# Tuning a nanobody against a DUF4393 protein

The target is a DUF4393 domain-containing protein.

Target sequence: MSEEAKAVQEVAKSSGKAIDAGCEMARFIGRIIGGPLEQAAGIWEDRLKYARSINQLKLRDKFEEHLAKRGLSEPTRAVPMSFAVPLLQAATLEENDYLQDMWAAMLINAGDERVDVQFRRAFVSILEDMTSLDVKILKTIGDAQSLETQVRVFGGGFYVGYLPEEAAPMDDFEPNRPYPSKEVALSVSNLLRLNLLRNVDNPDGIPNNLEVDLTYLGEEFLRICSSEI

Starting nanobody: QVQLVEYGGGSVQAGGYLRLSCVASGSTFDISKMGWYRQAPGKERELVASIRRFGWTAYADSVKGRFTISRDNAKNTVYLQMNSLKPEDTAVYYCAAKTYSSGTEVYWGQGTQVTVSS

Folding the sequences together gives this model.
């Protein structure tokens, strides 16, 4: 019996009712870390096996989807265990489908040699601290960076009262400007705390902390979470 | 704290091409966006293209598909490749930069003339 078959068999026996997830996940982990299947099976046994099987397999499937979109059959870079293990633990405990896609994107970018990023455990901690609304707001601001409206906001920021639906500068002449909801205000506060956003001073010099833009860290975070290169 | 110097302007026939460059000095690590503005005689200065540190780009509709902005972070340089030039592209082209720390402050170059003749 091959060492691969032995490792798979040991995972199957220890999984109980979640047998399919254990075997599939051990193979997946081995591809991520670029290591022997026995090591991958040990990681699964020690860290991942109690996460819901559906969430473990969703992570694998989302990763395979990202890999295929890039024209790859395998990761092109081994993910260091000091990054891979905490990422896999956090990602497999995630219940929100929108956030699960973010975790999968972070994982594929870590495993793609074309992505010039330093692996930082801080990125895992940042995403663990975010809600789906936080991610939606951040992505809306990121997506706006390529819109023609950037022509008008080069020297300014984005009004929080239009979030999460739109990232645009405050319209000084709008008679009934929307005010951010409590949920949006809390999300923006969390993104400021995480240092993914910063406040942008009002062009007129009047104090108004209702416009924001990406920090350096926010740009890096969006890059490592991007579905595309 | 950021100084910008433009290069590459000149005169060209319609349908031709030019490549502008802008070299930044000073606090170049802190630059979040770089861009090109242009100002034709009798017109307001308009942003033509912009690029963030990690490659997000935006273009005015009038130049989309003809102009390409790019950035070499190692050389602190932004480029504007201008293809299929039209007489309407005639303007003074200004390099602009914004830093992560400056709020709304925009740093400007001295400008370089681009003239497209029929």

All structures and outcomes here are computed predictions, untested by experiment.

## CDR2 and the target surface around Q145

Trial 1. What does W56R+T57L, in CDR2, do to the starting nanobody?

Prediction: Affinity falls sharply. The binder's W56 lies against target G142, Q145, L214, E219 and L222, while T57 only grazes the surface. The variant has no reliable binding pose, so its contacts cannot be read. A flexible, charged arginine is probably a poor substitute for the broad tryptophan ring, though T57L may contribute.

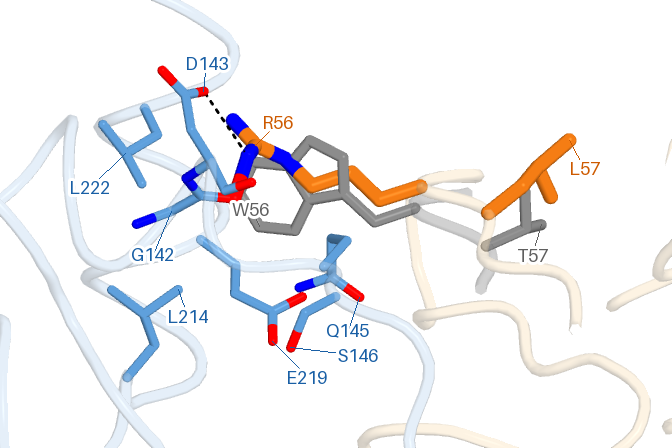
W56R+T57L near target Q145, L214 and L222, with old side chains gray, new ones orange and target residues blue. Each close-up shows one of several predicted models, with close polar atoms joined by dashes; only those that persist from model to model count as bonds in the text.

Trial 2. How does S32Y+R52M fare on the same starting sequence?

Prediction: There is a large fall in predicted affinity. The binder's R52 forms salt bridges with target D213 and E219 and a hydrogen bond with Q145, while S32 in CDR1 just brushes E219. The variant cannot be placed with confidence. Methionine has no charge to offer the acidic pair, and tyrosine may be too bulky at position 32.

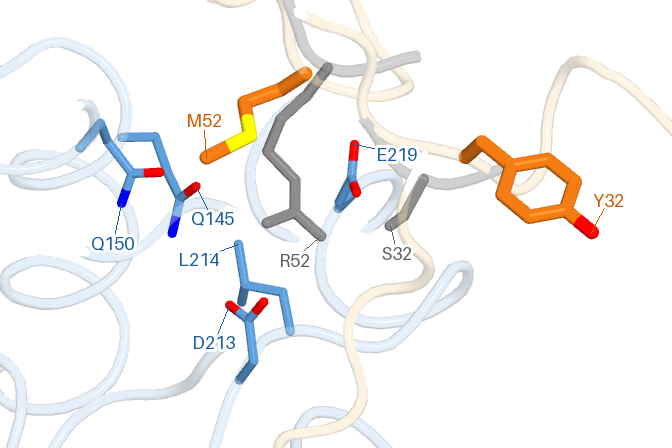
S32Y+R52M, overlaid on the parent's pose, with target Q145, D213 and E219.

## CDR3 on the target's F154 loop, and CDR2 beside Y216

Trial 3. What happens with K98P+G103S in CDR3?

Prediction: Affinity falls far below that of the start, which remains the parent sequence. The binder's K98 rests on target F154 and G155, hydrogen-bonds to the G156 backbone and pairs with D213, although it also sits near the like-charged R198. Binder G103 makes only glancing contact. No dependable pose emerges. Both changes restrict the backbone, so together they may distort the loop.

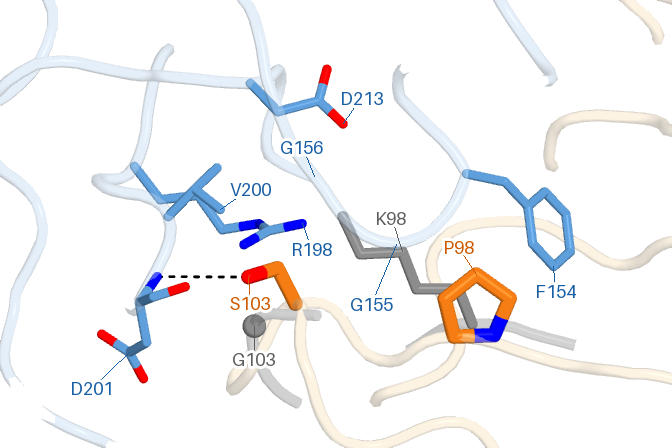
K98P+G103S beside target F154, G155, R198 and D213.

Trial 4. What about R53S+K98P, spanning CDR2 and CDR3?

Prediction: Affinity rises, and this variant becomes the parent sequence. The binder's S53 keeps the contact with target Y216 and adds a backbone hydrogen bond to E219. P98 still lies on target F154 and G155, giving up lysine's hydrogen bond and salt bridge but also its likely repulsion from R198.

The pose shifts. Binder Y100 gains a backbone hydrogen bond with target G155 and packing against G156 and R198, while losing its backbone bond to R198. Binder W56 and A58 lose contact with target E219 and Q150, respectively. The new seating may explain the gain, but neither change can be credited alone, and K98P also appeared in the fall of trial 3.

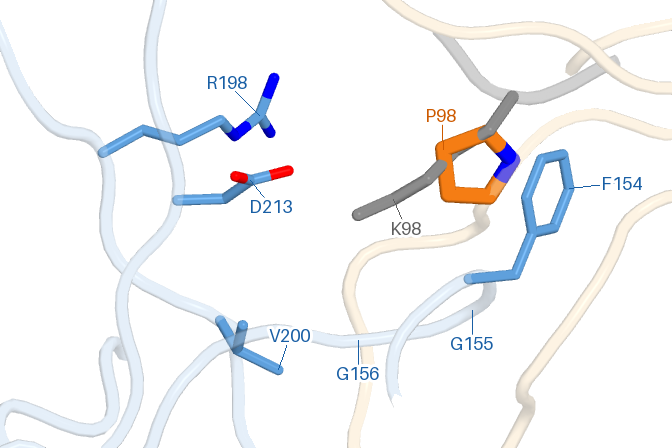
K98P with target F154, G155, R198 and D213.

## CDR2 along the target's Y216–R223 helix

Trial 5. What follows from F29S+S53R on this new parent sequence?

Prediction: Affinity falls steeply. The binder's F29, in CDR1, has no lasting contact in the parent, while S53 touches target Y216 and bonds through its backbone to E219. The variant's placement is uncertain. Arginine may fit poorly among its present neighbours, or F29 may help shape the loop, but the contacts do not settle the cause.

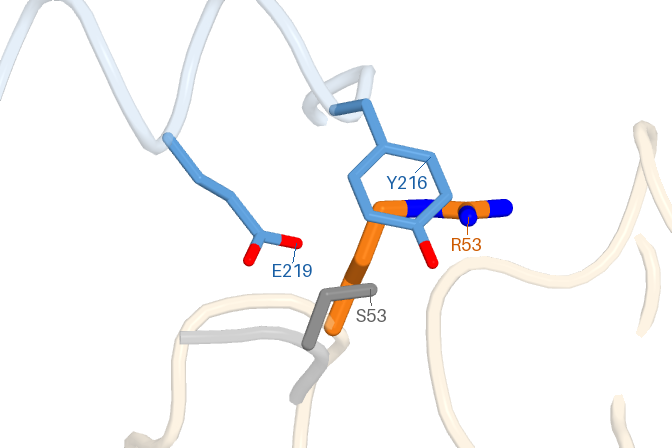
S53R, overlaid on the parent's pose, beside target Y216 and E219.

Trial 6. How does the binder respond to M34T+F54H?

Prediction: A large drop in predicted affinity follows. The binder's F54 spans target Y216, E219, E220 and R223, whereas H54 reaches only E219. Position 34 in CDR1 skims target F154 both before and after. Reduced coverage of the helix by the more polar histidine is a plausible cause, though M34T could also disturb the nanobody's core.

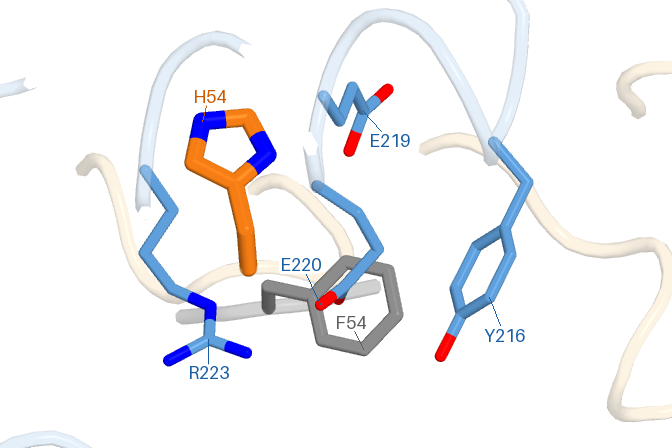
F54H against target Y216, E219, E220 and R223.

Trial 7. Where does S32G+F54Y lead?

Prediction: Affinity falls far below the parent's. The binder's S32 lightly touches target L214, Y216 and E219, and F54 sits against the helix. No trustworthy pose is found for the variant. Tyrosine keeps the ring but adds a hydroxyl that may not fit, while glycine may loosen CDR1.

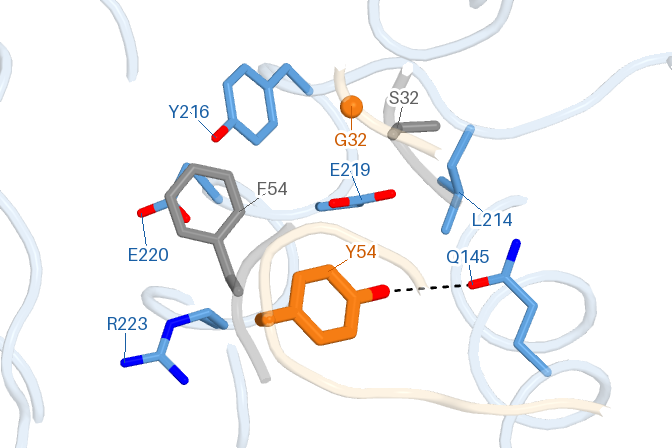
S32G+F54Y near target L214, Y216, E219 and R223.

Trial 8. What is the effect of F54A+W56R?

Prediction: Affinity falls heavily. In the parent, binder F54 covers the helix and W56 covers neighbouring target G142, Q145, L214 and L222. With both rings gone, the nanobody has no well-defined position. Lost nonpolar packing is the likely reason, in keeping with the other W56R variant in trial 1.

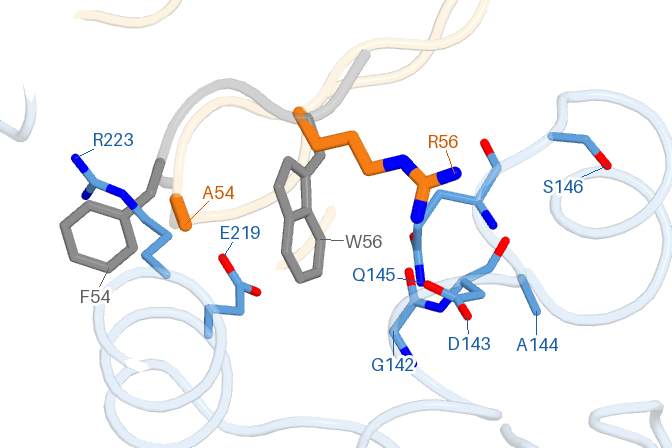
F54A+W56R, overlaid on the parent's pose, with target G142, Q145, E219 and R223.

Trial 9. What does S53E+A58N bring to CDR2?

Prediction: It brings a large fall in predicted affinity. In the parent, binder S53 meets target Y216 and E219, and A58 rests on target L147. The variant yields no convincing pose. Glutamate may be repelled by the target's E219 and E220, and asparagine would put a polar group against a leucine.

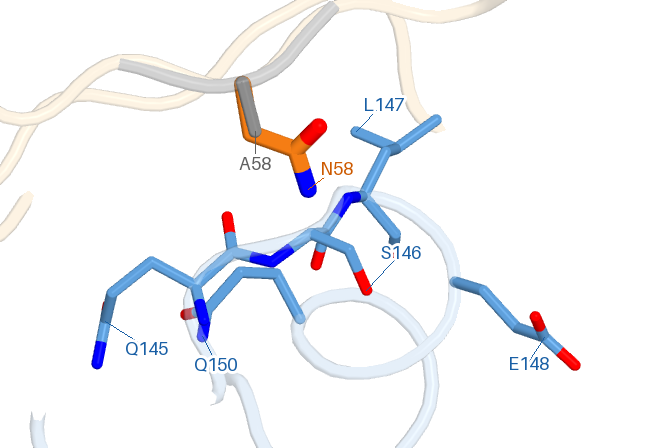
A58N, overlaid on the parent's pose, near target L147 and Q150.

## CDR2 and CDR3 across the site

Trial 10. How does S53A+Y100R compare with the parent sequence?

Prediction: Affinity is far lower. The binder's Y100, in CDR3, pairs backbone to backbone with target G155 and D201, lies against G156, R198, V200 and D213, and hydrogen-bonds to D213. The new contacts are too uncertain to describe. Arginine removes the ring and would bring positive charge near target R198, which may matter more than the small S53A change.

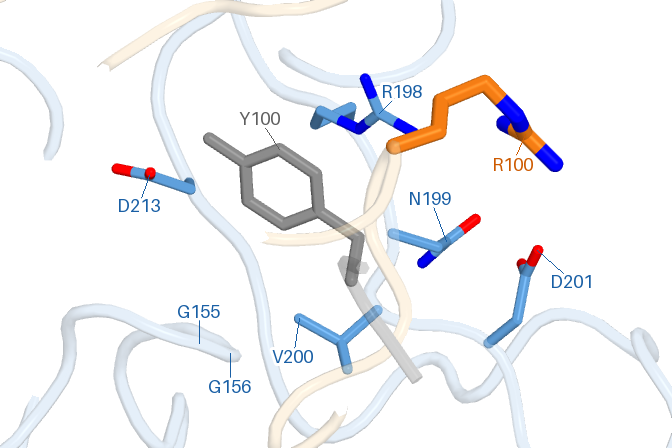
Y100R, overlaid on the parent's pose, among target G155, R198, D201 and D213.

Trial 11. What comes of F54M+P98Q+E105H?

Prediction: Affinity falls by a wide margin. Of the helix contacts made by binder F54, M54 keeps only target E219. Q98 stays on target F154 and G155 and adds a hydrogen bond to the G155 backbone, while H105 loses the faint touch E105 had with G155.

The pose moves as well. Binder Y100 trades its backbone bond with target G155 for one with R198 and settles against T215 and Y216, much as in the starting design. The hydrogen bonds from binder K33 to target F154 and from binder S53 to target E219 disappear. These losses apparently outweigh the new contacts.

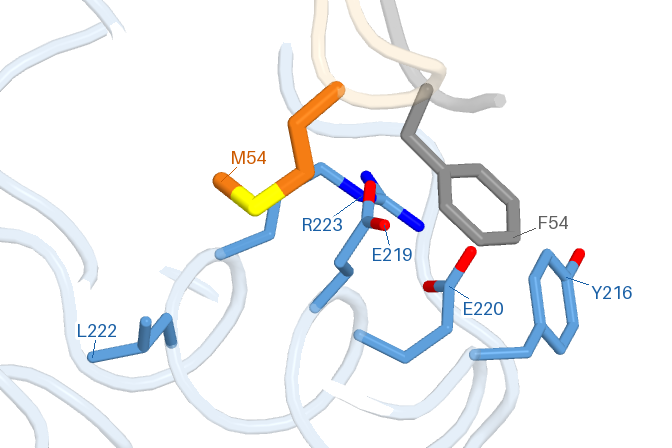
F54M beside target Y216, E219, E220 and R223.

Trial 12. How does F29S+S53R+F54V fare?

Prediction: Affinity rises, making this the new parent sequence. The binder's V54 sits against target E219, E220 and R223 and makes a backbone hydrogen bond to E219, as S53 did before. It does not reach target Y216, which binder R53 still covers. Binder W56 regains target E219, and position 29 remains without lasting contact.

This variant differs from trial 5 only by F54V, so valine turns a large fall into a rise in this background. Its compact, branched side chain may let the loop sit closer while covering more of the helix than histidine or methionine did. Whether F29S or S53R helps is unknown.

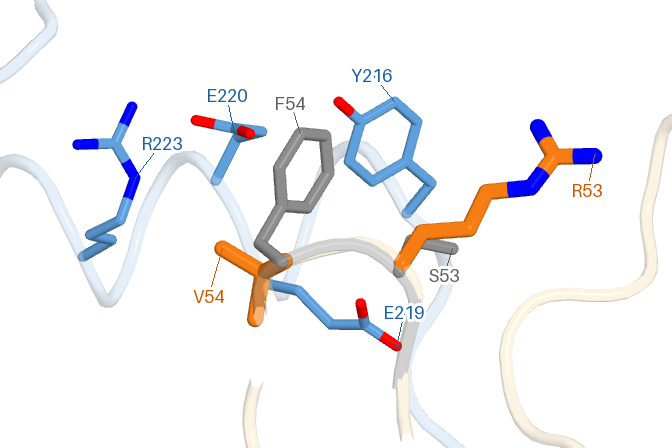
S53R+F54V against target Y216, E219, E220 and R223.

## Around the target's L147 and F154

Trial 13. What does A58F+E105A+V106A do to this parent sequence?

Prediction: Affinity drops sharply, so the changes are not kept. The binder's A58 fits against target L147, V106 against F154, and E105 scarcely reaches G155. The variant has no reliable pose. Phenylalanine may crowd target L147, while V106A would thin the nonpolar surface around target F154.

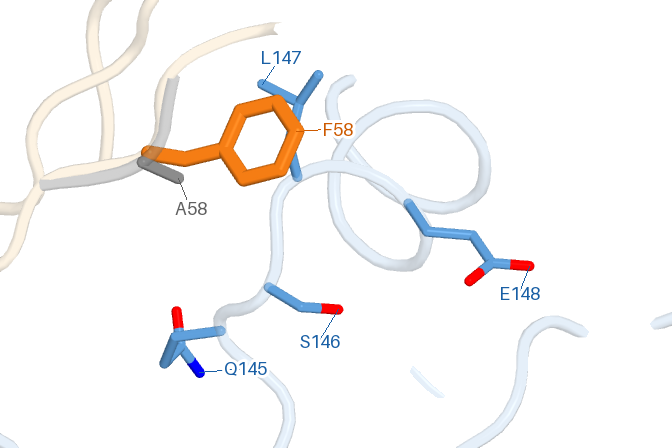
A58F, overlaid on the parent's pose, near target S146, L147 and E148.

Trial 14. What happens with G35S+R53G+Y100W?

Prediction: The fall in affinity is large. In the parent, binder G35 lies just within reach of target F154, R53 covers target Y216, and Y100 bonds with target G155, D201 and D213. The variant cannot be positioned with confidence. Tryptophan is larger than tyrosine and lacks its hydroxyl, glycine removes the side chain beside Y216, and serine may crowd target F154. Any of these could contribute.

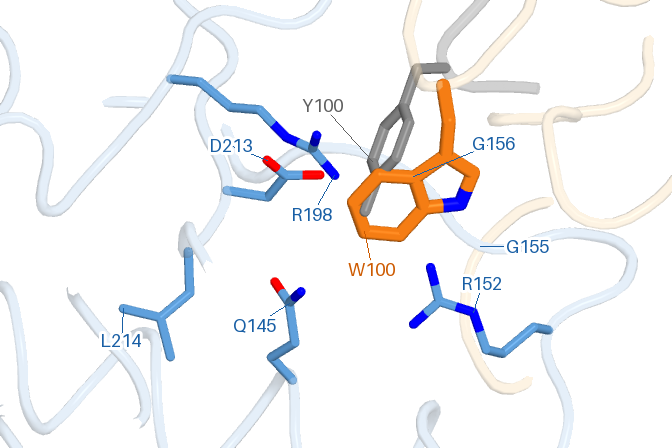
Y100W among target G155, G156, R198 and D213.

## The whole interface

The best design comes from trial 12, with predicted affinity far above the start and a confidently modelled interface. It carries F29S+F54V+K98P, position 53 having returned to arginine.

Final sequence: QVQLVEYGGGSVQAGGYLRLSCVASGSTSDISKMGWYRQAPGKERELVASIRRVGWTAYADSVKGRFTISRDNAKNTVYLQMNSLKPEDTAVYYCAAPTYSSGTEVYWGQGTQVTVSS

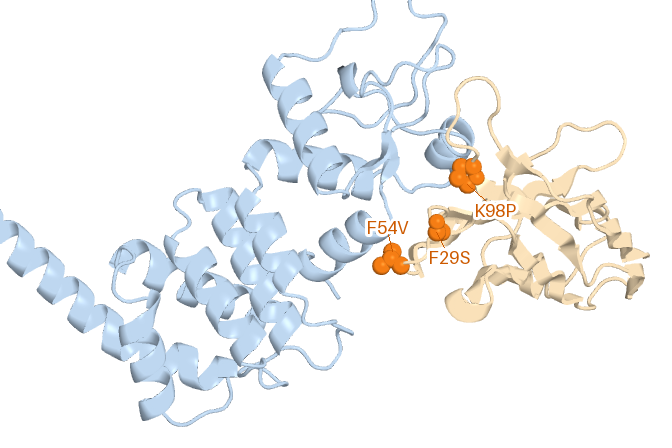
The final complex, with the target pale blue, the binder pale orange and the side chains changed by F29S+F54V+K98P as orange spheres.

Along the target's Y216–R223 helix, the predictions favor a CDR2 with positive R52 for the acidic D213 and E219, and a broad W56 ring beside L214 and L222. They favor compact V54 when S29 and R53 are present. Around target F154, they favor a largely nonpolar cradle of binder Y37, L47, A96, P98 and V106, with K33 bonding to the target backbone. Binder Y100 supplies a ring and a hydrogen bond to target D213, and small A58 suits target L147.

The predictions disfavor variants that replace binder R52, W56 or Y100, enlarge A58, or put an acid at 53 or a polar ring at 54. Those changes all came alongside others, so each warning is an inference, and a change is best judged together with its neighbours.